Researcher: The target is a bacterial ABM domain-containing protein: MLSLTVNLQVKPGHLENFLDAIKTNAERSFTDEPGCHYFDVSQDIDDDHHFMFFELYDDRDAVEDHRNAPHFKQWRKAVAEHVVPGSQKSVLAHRVFHHQ

The starting minibinder is: MDEDLKALFEFIEEGKFDEASDIYDKLKREAKKSSELAQKYAAFILKAAKYFKAEGKEVKFSLALQFLQEFLEDFDIKEREEILEYINNQ

Here is the predicted structure of the unmutated complex.
């Protein structure tokens, strides 16, 4: 399994629109993608415009399916409009171990 | 090739994000067939991002950066470190 960790900074005044967009992307990813097993969205307690995602996929093909999905295309637009350009950082990693 | 890359640039420039995403997905599929194409496409997308940045087109710049970041995750790009440095300094 592959984990995808995302960090990003939301533009000033864009929180509501951002939250609507990520809620849709996370919900559609979990419900519509057989290869997506987890999609957790966290807000930094010290910076309410800093968000962190933790996502879990079967493999690289599942990550590609996620990025080809219609809800991800809508997510790209939302990022372009509401996220500080260049602030989105992603790390794709092998899951070494986990707890249920 | 030039036709699809030109279409990508034009769709981003026109704010047609769904059409830009569809062409980008096609470019990714073609890049899986050839490392040379992957290098060419990454270089073009970087150049497009720099163009939109220089024009002050923040939303279009952001979309081009997203495509570039995703491309670097999927393909082994020779200039990866230089491109990441550019992205990280924005």
């Amino acid at each position: 399994m592959l984990s995808l960790t995302v960090n990003l900074q939301v533009k000033p005044g864009h929180l509501e629109n951002f939250l609507d967009a990520i809620k849709t992307n996370a919900e559609r990813s979990f419900t519509d993608e057989p290869g997506c097993h987890y999609f957790d969205v966290s807000q930094d307690i010290d910076d309410d415009h800093h968000f962190m995602f933790f996502e879990l996929y079967d493999d690289r093909d599942a990550v590609e399916d996620h990025r080809n999905a219609p809800h991800f295309k809508q997510w790209r637009k939302a990022v372009a409009e509401h996220v500080v350009p260049g602030s989105q950082k992603s790390v794709l990693a092998h899951r070494v171990f986990h707890h249920q | 090739m030039d036709e699809d890359l030109k279409a990508l640039f034009e769709f981003i420039e026109e704010g047609k994000f769904d059409e830009a995403s569809d062409i980008y997905d096609k470019l990714k599929r073609e890049a899986k067939k050839s490392s040379e194409l992957a290098q060419k496409y990454a270089a073009f997308i970087l150049k497009a991002a720099k163009y939109f940045k220089a024009e002050g087109k923040e939303v279009k710049f952001s979309l081009a950066l997203q495509f570039l970041q995703e491309f670097l995750e999927d393909f082994d790009i020779k200039e990866r470190e230089e491109i990441l440095e550019y992205i990280n300094n924005q």

Modeller: All structures and binding effects here are computed, not measured.

Researcher: Would S62N, in the binder's helix 4, hurt binding?

Modeller: No, it is predicted to help. Ser62 rests against the target's Ala80 and Pro85. Asn62 keeps those contacts and hydrogen-bonds to the backbone of target Val79, Ala80 and Val83, probably because its amide reaches further than serine's hydroxyl. This becomes the template, the design that subsequent mutations build on.

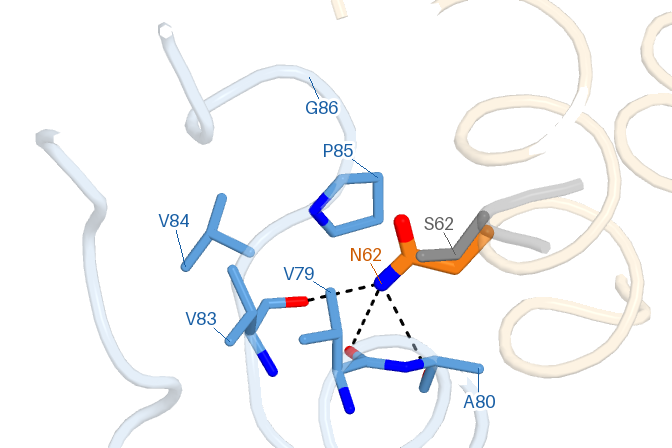
S62N near target Val79, Ala80, Val83 and Pro85, with the old side chain gray, the new orange and target residues blue. The close-ups each come from a single predicted structure, whose polar contacts are dashed; the discussion ignores those that don't recur across predictions.

Researcher: Is the binder worse than the template after N62E?

Modeller: Yes, far worse in the prediction. Glu62 trades asparagine's hydrogen bonds for one to the target's Gly86 backbone. A carboxylate cannot donate to backbone carbonyls, which likely explains the loss. Asn62 stays.

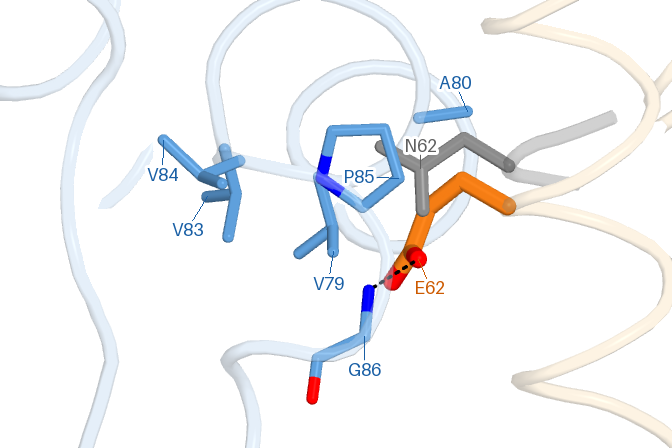
N62E near target Val79, Ala80, Pro85 and Gly86.

Researcher: What do D18H, S21E, Y24D and I87S together do to complex formation?

Modeller: It is predicted to be strongly disfavoured. In helix 2, Glu21 forms a salt bridge with target Arg76, but His18 loses aspartate's bridge to target Lys77. Positions 24 and 87 give up only faint contacts. No single mutation can be blamed, and none is kept.

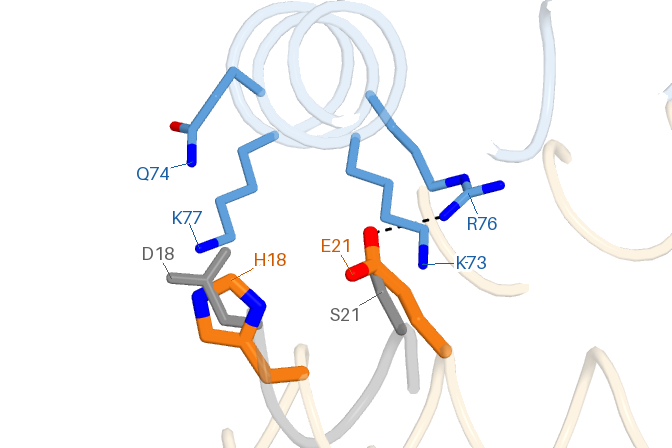
S21E and D18H near target Lys73, Gln74, Arg76 and Lys77.

Researcher: How do F61Y, F67E and D74W alter recognition?

Modeller: Predicted recognition worsens sharply, with no reliable placement of the binder. In the template, Phe61 lies against target Pro85, Phe67 against Arg76, and Asp74 pairs with Arg67. Losing a nonpolar surface or that charge pair could be responsible. All are dropped.

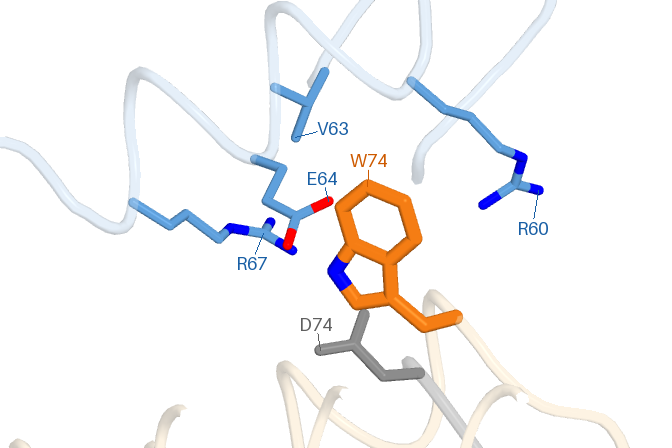
D74W near target Arg60, Glu64 and Arg67.

Researcher: Is the variant with Y24L, K32R and E58G an improvement or a regression?

Modeller: A large predicted regression, so the template stands. Leu24 grazes target Arg76 as tyrosine does, and Arg32 preserves the salt bridge to target Glu64. Gly58, however, loses the bridge to target Lys11 and most contact with Pro85, making it a plausible culprit.

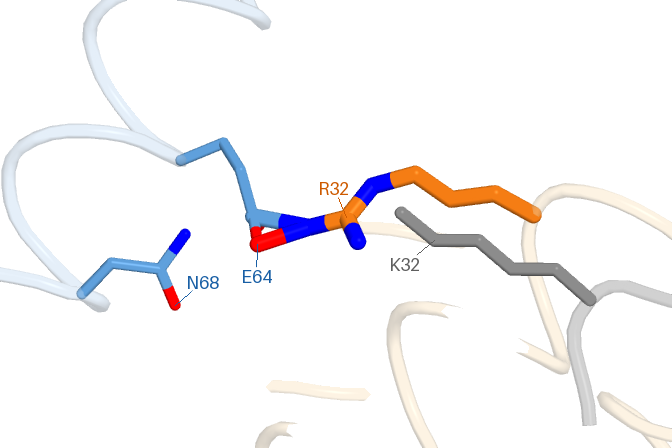
K32R near target Glu64 and Asn68.

Researcher: Would E58L alone hurt binding?

Modeller: Yes, it is predicted to. Leucine also forfeits the target's Lys11 and only brushes Pro85. As in the glycine variant, binder Asn62 loses its bond to Ala80 and Leu65 leaves Pro85. Glu58 seems to steady this whole patch, and it stays.

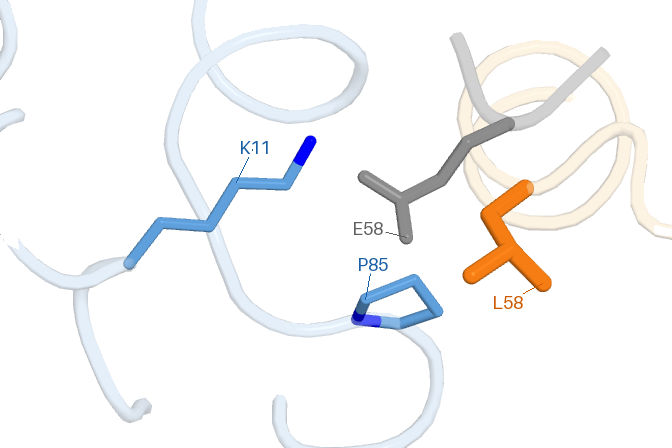
E58L near target Lys11 and Pro85.

Researcher: Is the binder worse after Q66R?

Modeller: Yes, predicted to be much worse, and its position becomes uncertain. Gln66, in helix 4, nestles against target Arg76 and Val79 and hydrogen-bonds to the Arg76 backbone. A longer, positive side chain probably suits neither the space nor the neighbouring charge. Gln66 remains.

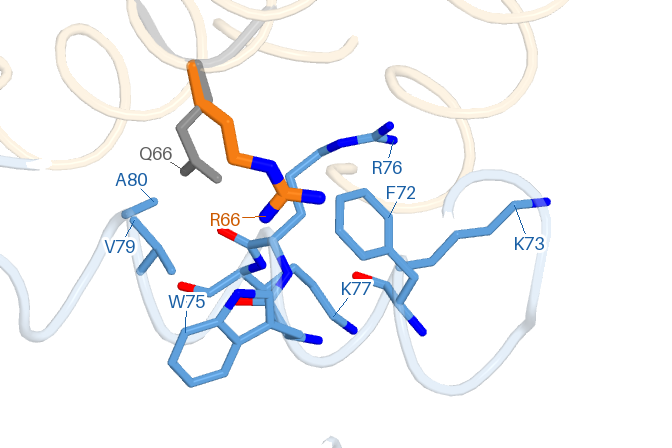
Q66R overlaid on the earlier pose, near target Arg76 and Val79.

Researcher: What do A54E, E73Q, E79I and Y86F do to complex formation?

Modeller: It is predicted to be favoured, and all four enter the template. Only position 73 touches the target steadily: glutamate's salt bridge with Arg67 gives way to glutamine's hydrogen bonds with Arg67 and the strand residue Ser90. An amide both donates and accepts, which may help, though the other mutations could contribute.

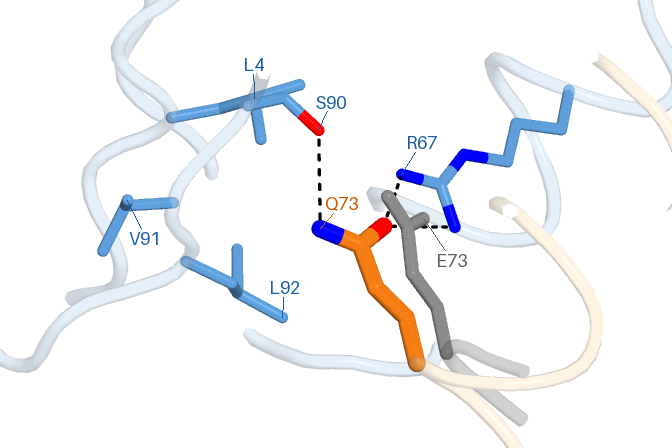
E73Q near target Arg67 and Ser90.

Researcher: How do D25N, S35N and K78P alter recognition?

Modeller: Predicted recognition improves, and all three are carried forward. Asp25 pairs with target Lys73 and Arg76, whereas Asn25 hydrogen-bonds to Arg76 and Asn68 and leans against the latter. Asn35 and Pro78 make no lasting target contact, but might affect the binder's fold, so the credit cannot be assigned.

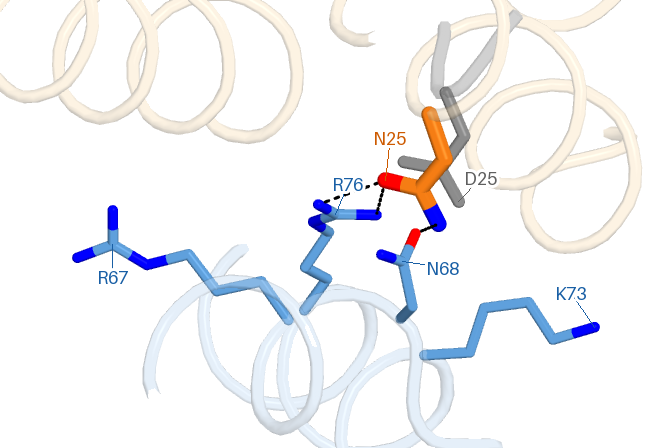
D25N near target Asn68, Lys73 and Arg76.

Researcher: Are D18K, F61W, L65I and E70P together an improvement or a regression?

Modeller: A severe predicted regression, without a trustworthy pose, and all are discarded. Binder Asp18 and Glu70 normally pair with target Lys77 and Arg76, while Phe61 and Leu65 cover Pro85. Both charge pairs are removed, and proline may also distort helix 4.

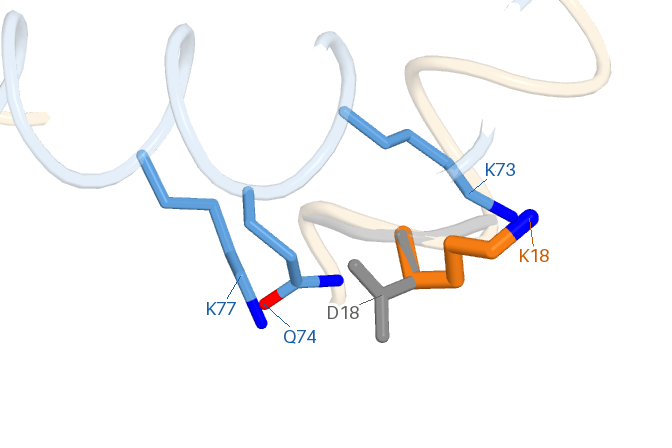
D18K overlaid on the earlier pose, near target Lys73, Gln74 and Lys77.

Researcher: Would D22E, F67V and E70K hurt binding?

Modeller: Yes, badly, by the prediction, which finds no dependable arrangement. Glu22 retains the charge that pairs with target Lys73. But Val67 offers target Arg76 less surface than phenylalanine, and Lys70 could repel it. The template is unchanged.

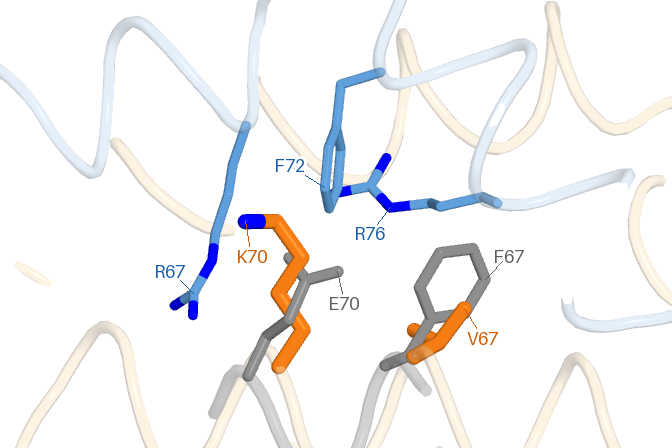
E70K and F67V overlaid on the earlier pose, near target Arg67, Phe72 and Arg76.

Researcher: Is the binder worse after K28R, R29Y, D74L and I87V?

Modeller: Yes, predicted binding is weaker, so none is kept. Arg28 gains bonds to target Glu64 and Asn68 yet, like lysine, sits near positive Arg76. The other positions have only marginal contacts. Binder Ser21 loses its hydrogen bond to Arg76 and Gln73 its bond to Arg60, perhaps offsetting the gains.

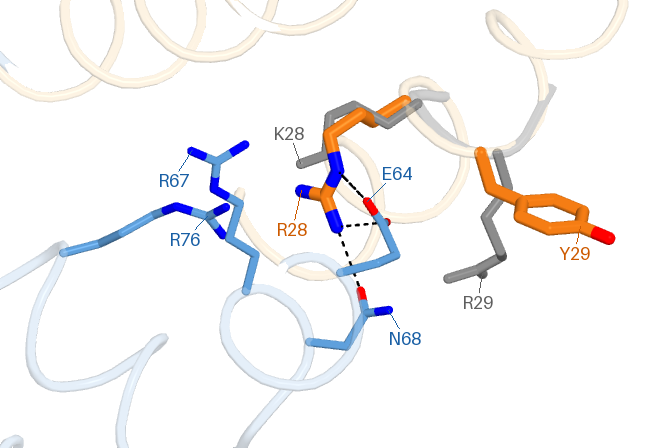
K28R and R29Y near target Glu64, Asn68 and Arg76.

Researcher: What do S21W, E58K, V59T and N62F do to complex formation?

Modeller: It is predicted to be heavily disfavoured, with no credible docking, and the set is dropped. Phe62 lacks asparagine's bonding amide, and Lys58 reverses the charge that pairs with target Lys11. Trp21 may crowd target Lys73, while Thr59 makes the contact with Ala80 and Glu81 more polar. Any could contribute.

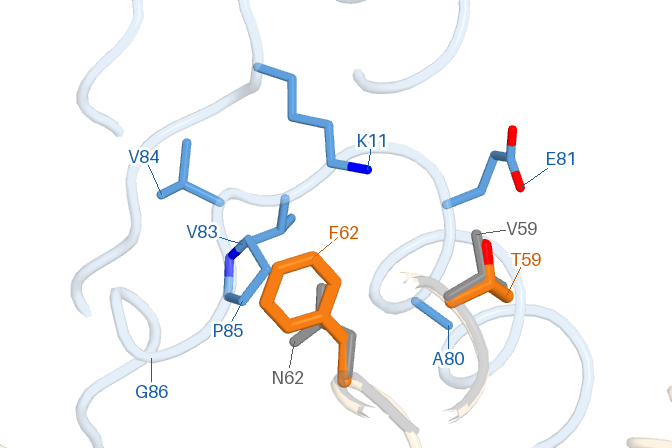
N62F and V59T overlaid on the earlier pose, near target Ala80, Glu81, Val83 and Pro85.

Researcher: How does Q66D alter recognition?

Modeller: Predicted recognition worsens. Asp66 hydrogen-bonds to target Gln88 but abandons Arg76 and Val79. With arginine also faring poorly, glutamine's length and neutral amide appear to matter more than charge, and it stays.

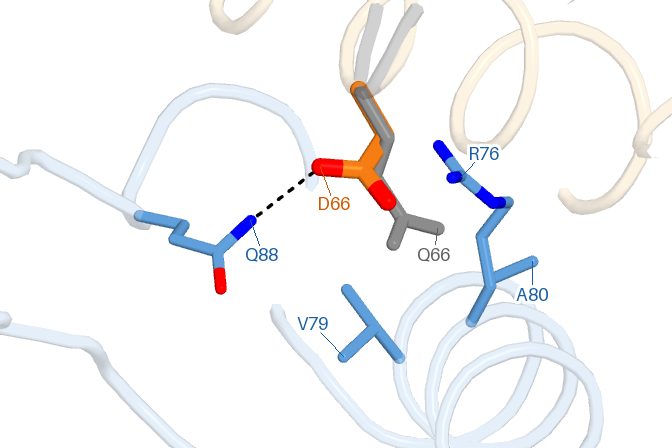
Q66D near target Arg76, Val79 and Gln88.

Researcher: Is Q69D an improvement or a regression?

Modeller: Neither; it is predicted to perform on par, and the template keeps Gln69. Aspartate loses the hydrogen bond to the target's Gln88 backbone, and binder Gln73 loses its bonds to Arg60 and Ser90. A new salt bridge from binder Asp74 to target Arg67 may compensate.

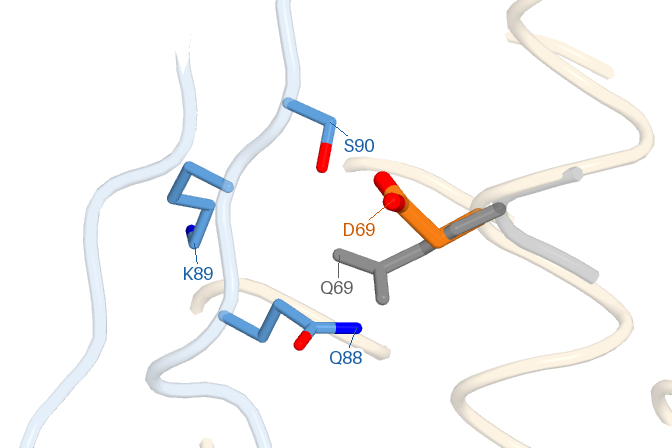
Q69D near target Gln88, Lys89 and Ser90.

Researcher: Would Q73N hurt binding?

Modeller: Yes, it is expected to. Gln73 hydrogen-bonds to target Arg60, Arg67 and Ser90, while Asn73 only skims them. The same amide on a shorter side chain apparently lacks the reach, and the Asp74 bridge appearing again does not rescue it. Gln73 stays.

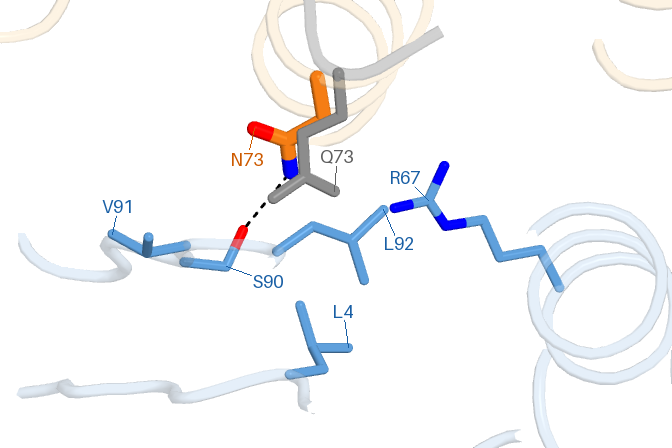
Q73N near target Arg67 and Ser90.

Researcher: Is the binder worse after D18F, N25K and E70R?

Modeller: Yes, far worse as modelled, and the pose is unreliable. Phe18 removes the charge that pairs with target Lys77, while Lys25 and Arg70 put positive groups where the template bonds to target Arg76. Repulsion is a likely cause. None is retained.

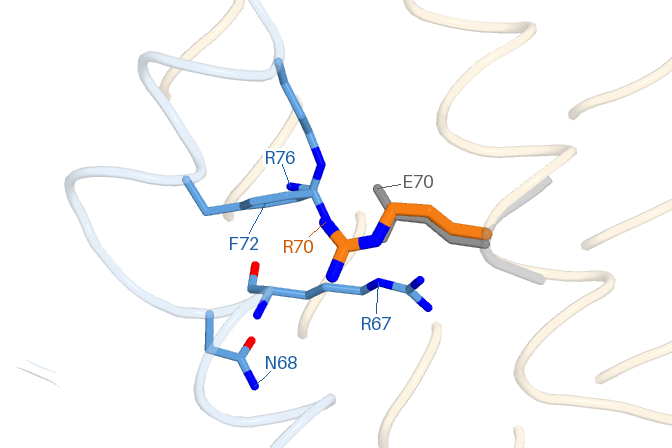
E70R overlaid on the earlier pose, near target Arg67, Phe72 and Arg76.

Researcher: What does K32N, in helix 2, do to complex formation?

Modeller: It is predicted to leave it about the same. Asn32 loses lysine's salt bridge to target Glu64, while binder Asp74 gains one to Arg67. The Glu64 bridge looks dispensable, but the template keeps Lys32.

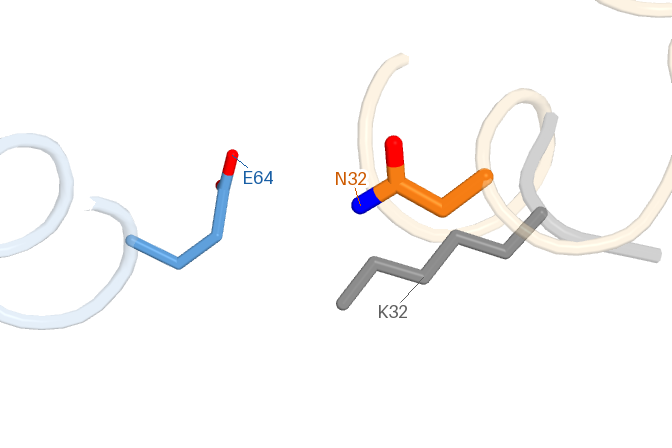
K32N near target Glu64.

Researcher: How does L63W alter recognition?

Modeller: Predicted recognition worsens greatly. Leu63 touches target Arg76, and tryptophan spreads onto Lys77 and Ala80 too. Meanwhile binder Phe17, Asp18 and Val59 lose contacts with Lys77, Gln74 and Ala80 respectively. The bulky ring probably displaces its neighbours, so Leu63 stays.

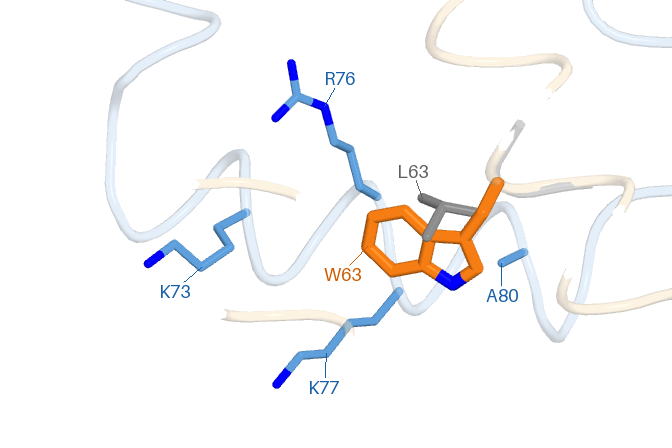
L63W near target Arg76, Lys77 and Ala80.

Researcher: Which design is best overall, and what does this target want?

Modeller: The best carries D25N, S35N, A54E, S62N, E73Q, K78P, E79I and Y86F. It is predicted to bind far better than the start, with a confidently modelled interface. Its sequence is: MDEDLKALFEFIEEGKFDEASDIYNKLKREAKKSNELAQKYAAFILKAAKYFKEEGKEVKFNLALQFLQEFLQDFDIPIREEILEFINNQ

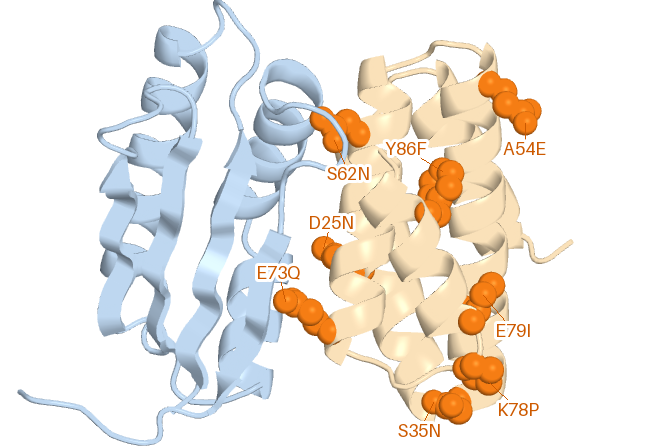
The final complex, with the target pale blue, the binder pale orange and side chains changed from the start as orange spheres.

Modeller: Binder helices 2 and 4 carry the interface. The predictions favour neutral amides of the right length: Asn62 for the target backbone at Val79, Ala80 and Val83, Gln66 for Arg76 and Val79, and Gln73 for Arg67 and Ser90. They also favour an acid at binder position 58, opposite target Lys11, and a modest hydrophobic side chain at 63.

From grouped mutations, and so less certainly, they favour binder Asn25, acids at 18 and 70 facing target Lys77 and Arg76, and keeping Phe61 and Leu65 against Pro85 and Phe67 against Arg76. Binder positions 32 and 69 tolerate the substitutions tried. The predictions disfavour added positive charge near the target's Arg76 and Lys77, acids at binder positions 62 and 66, a shorter side chain at 73, and extra bulk at 63.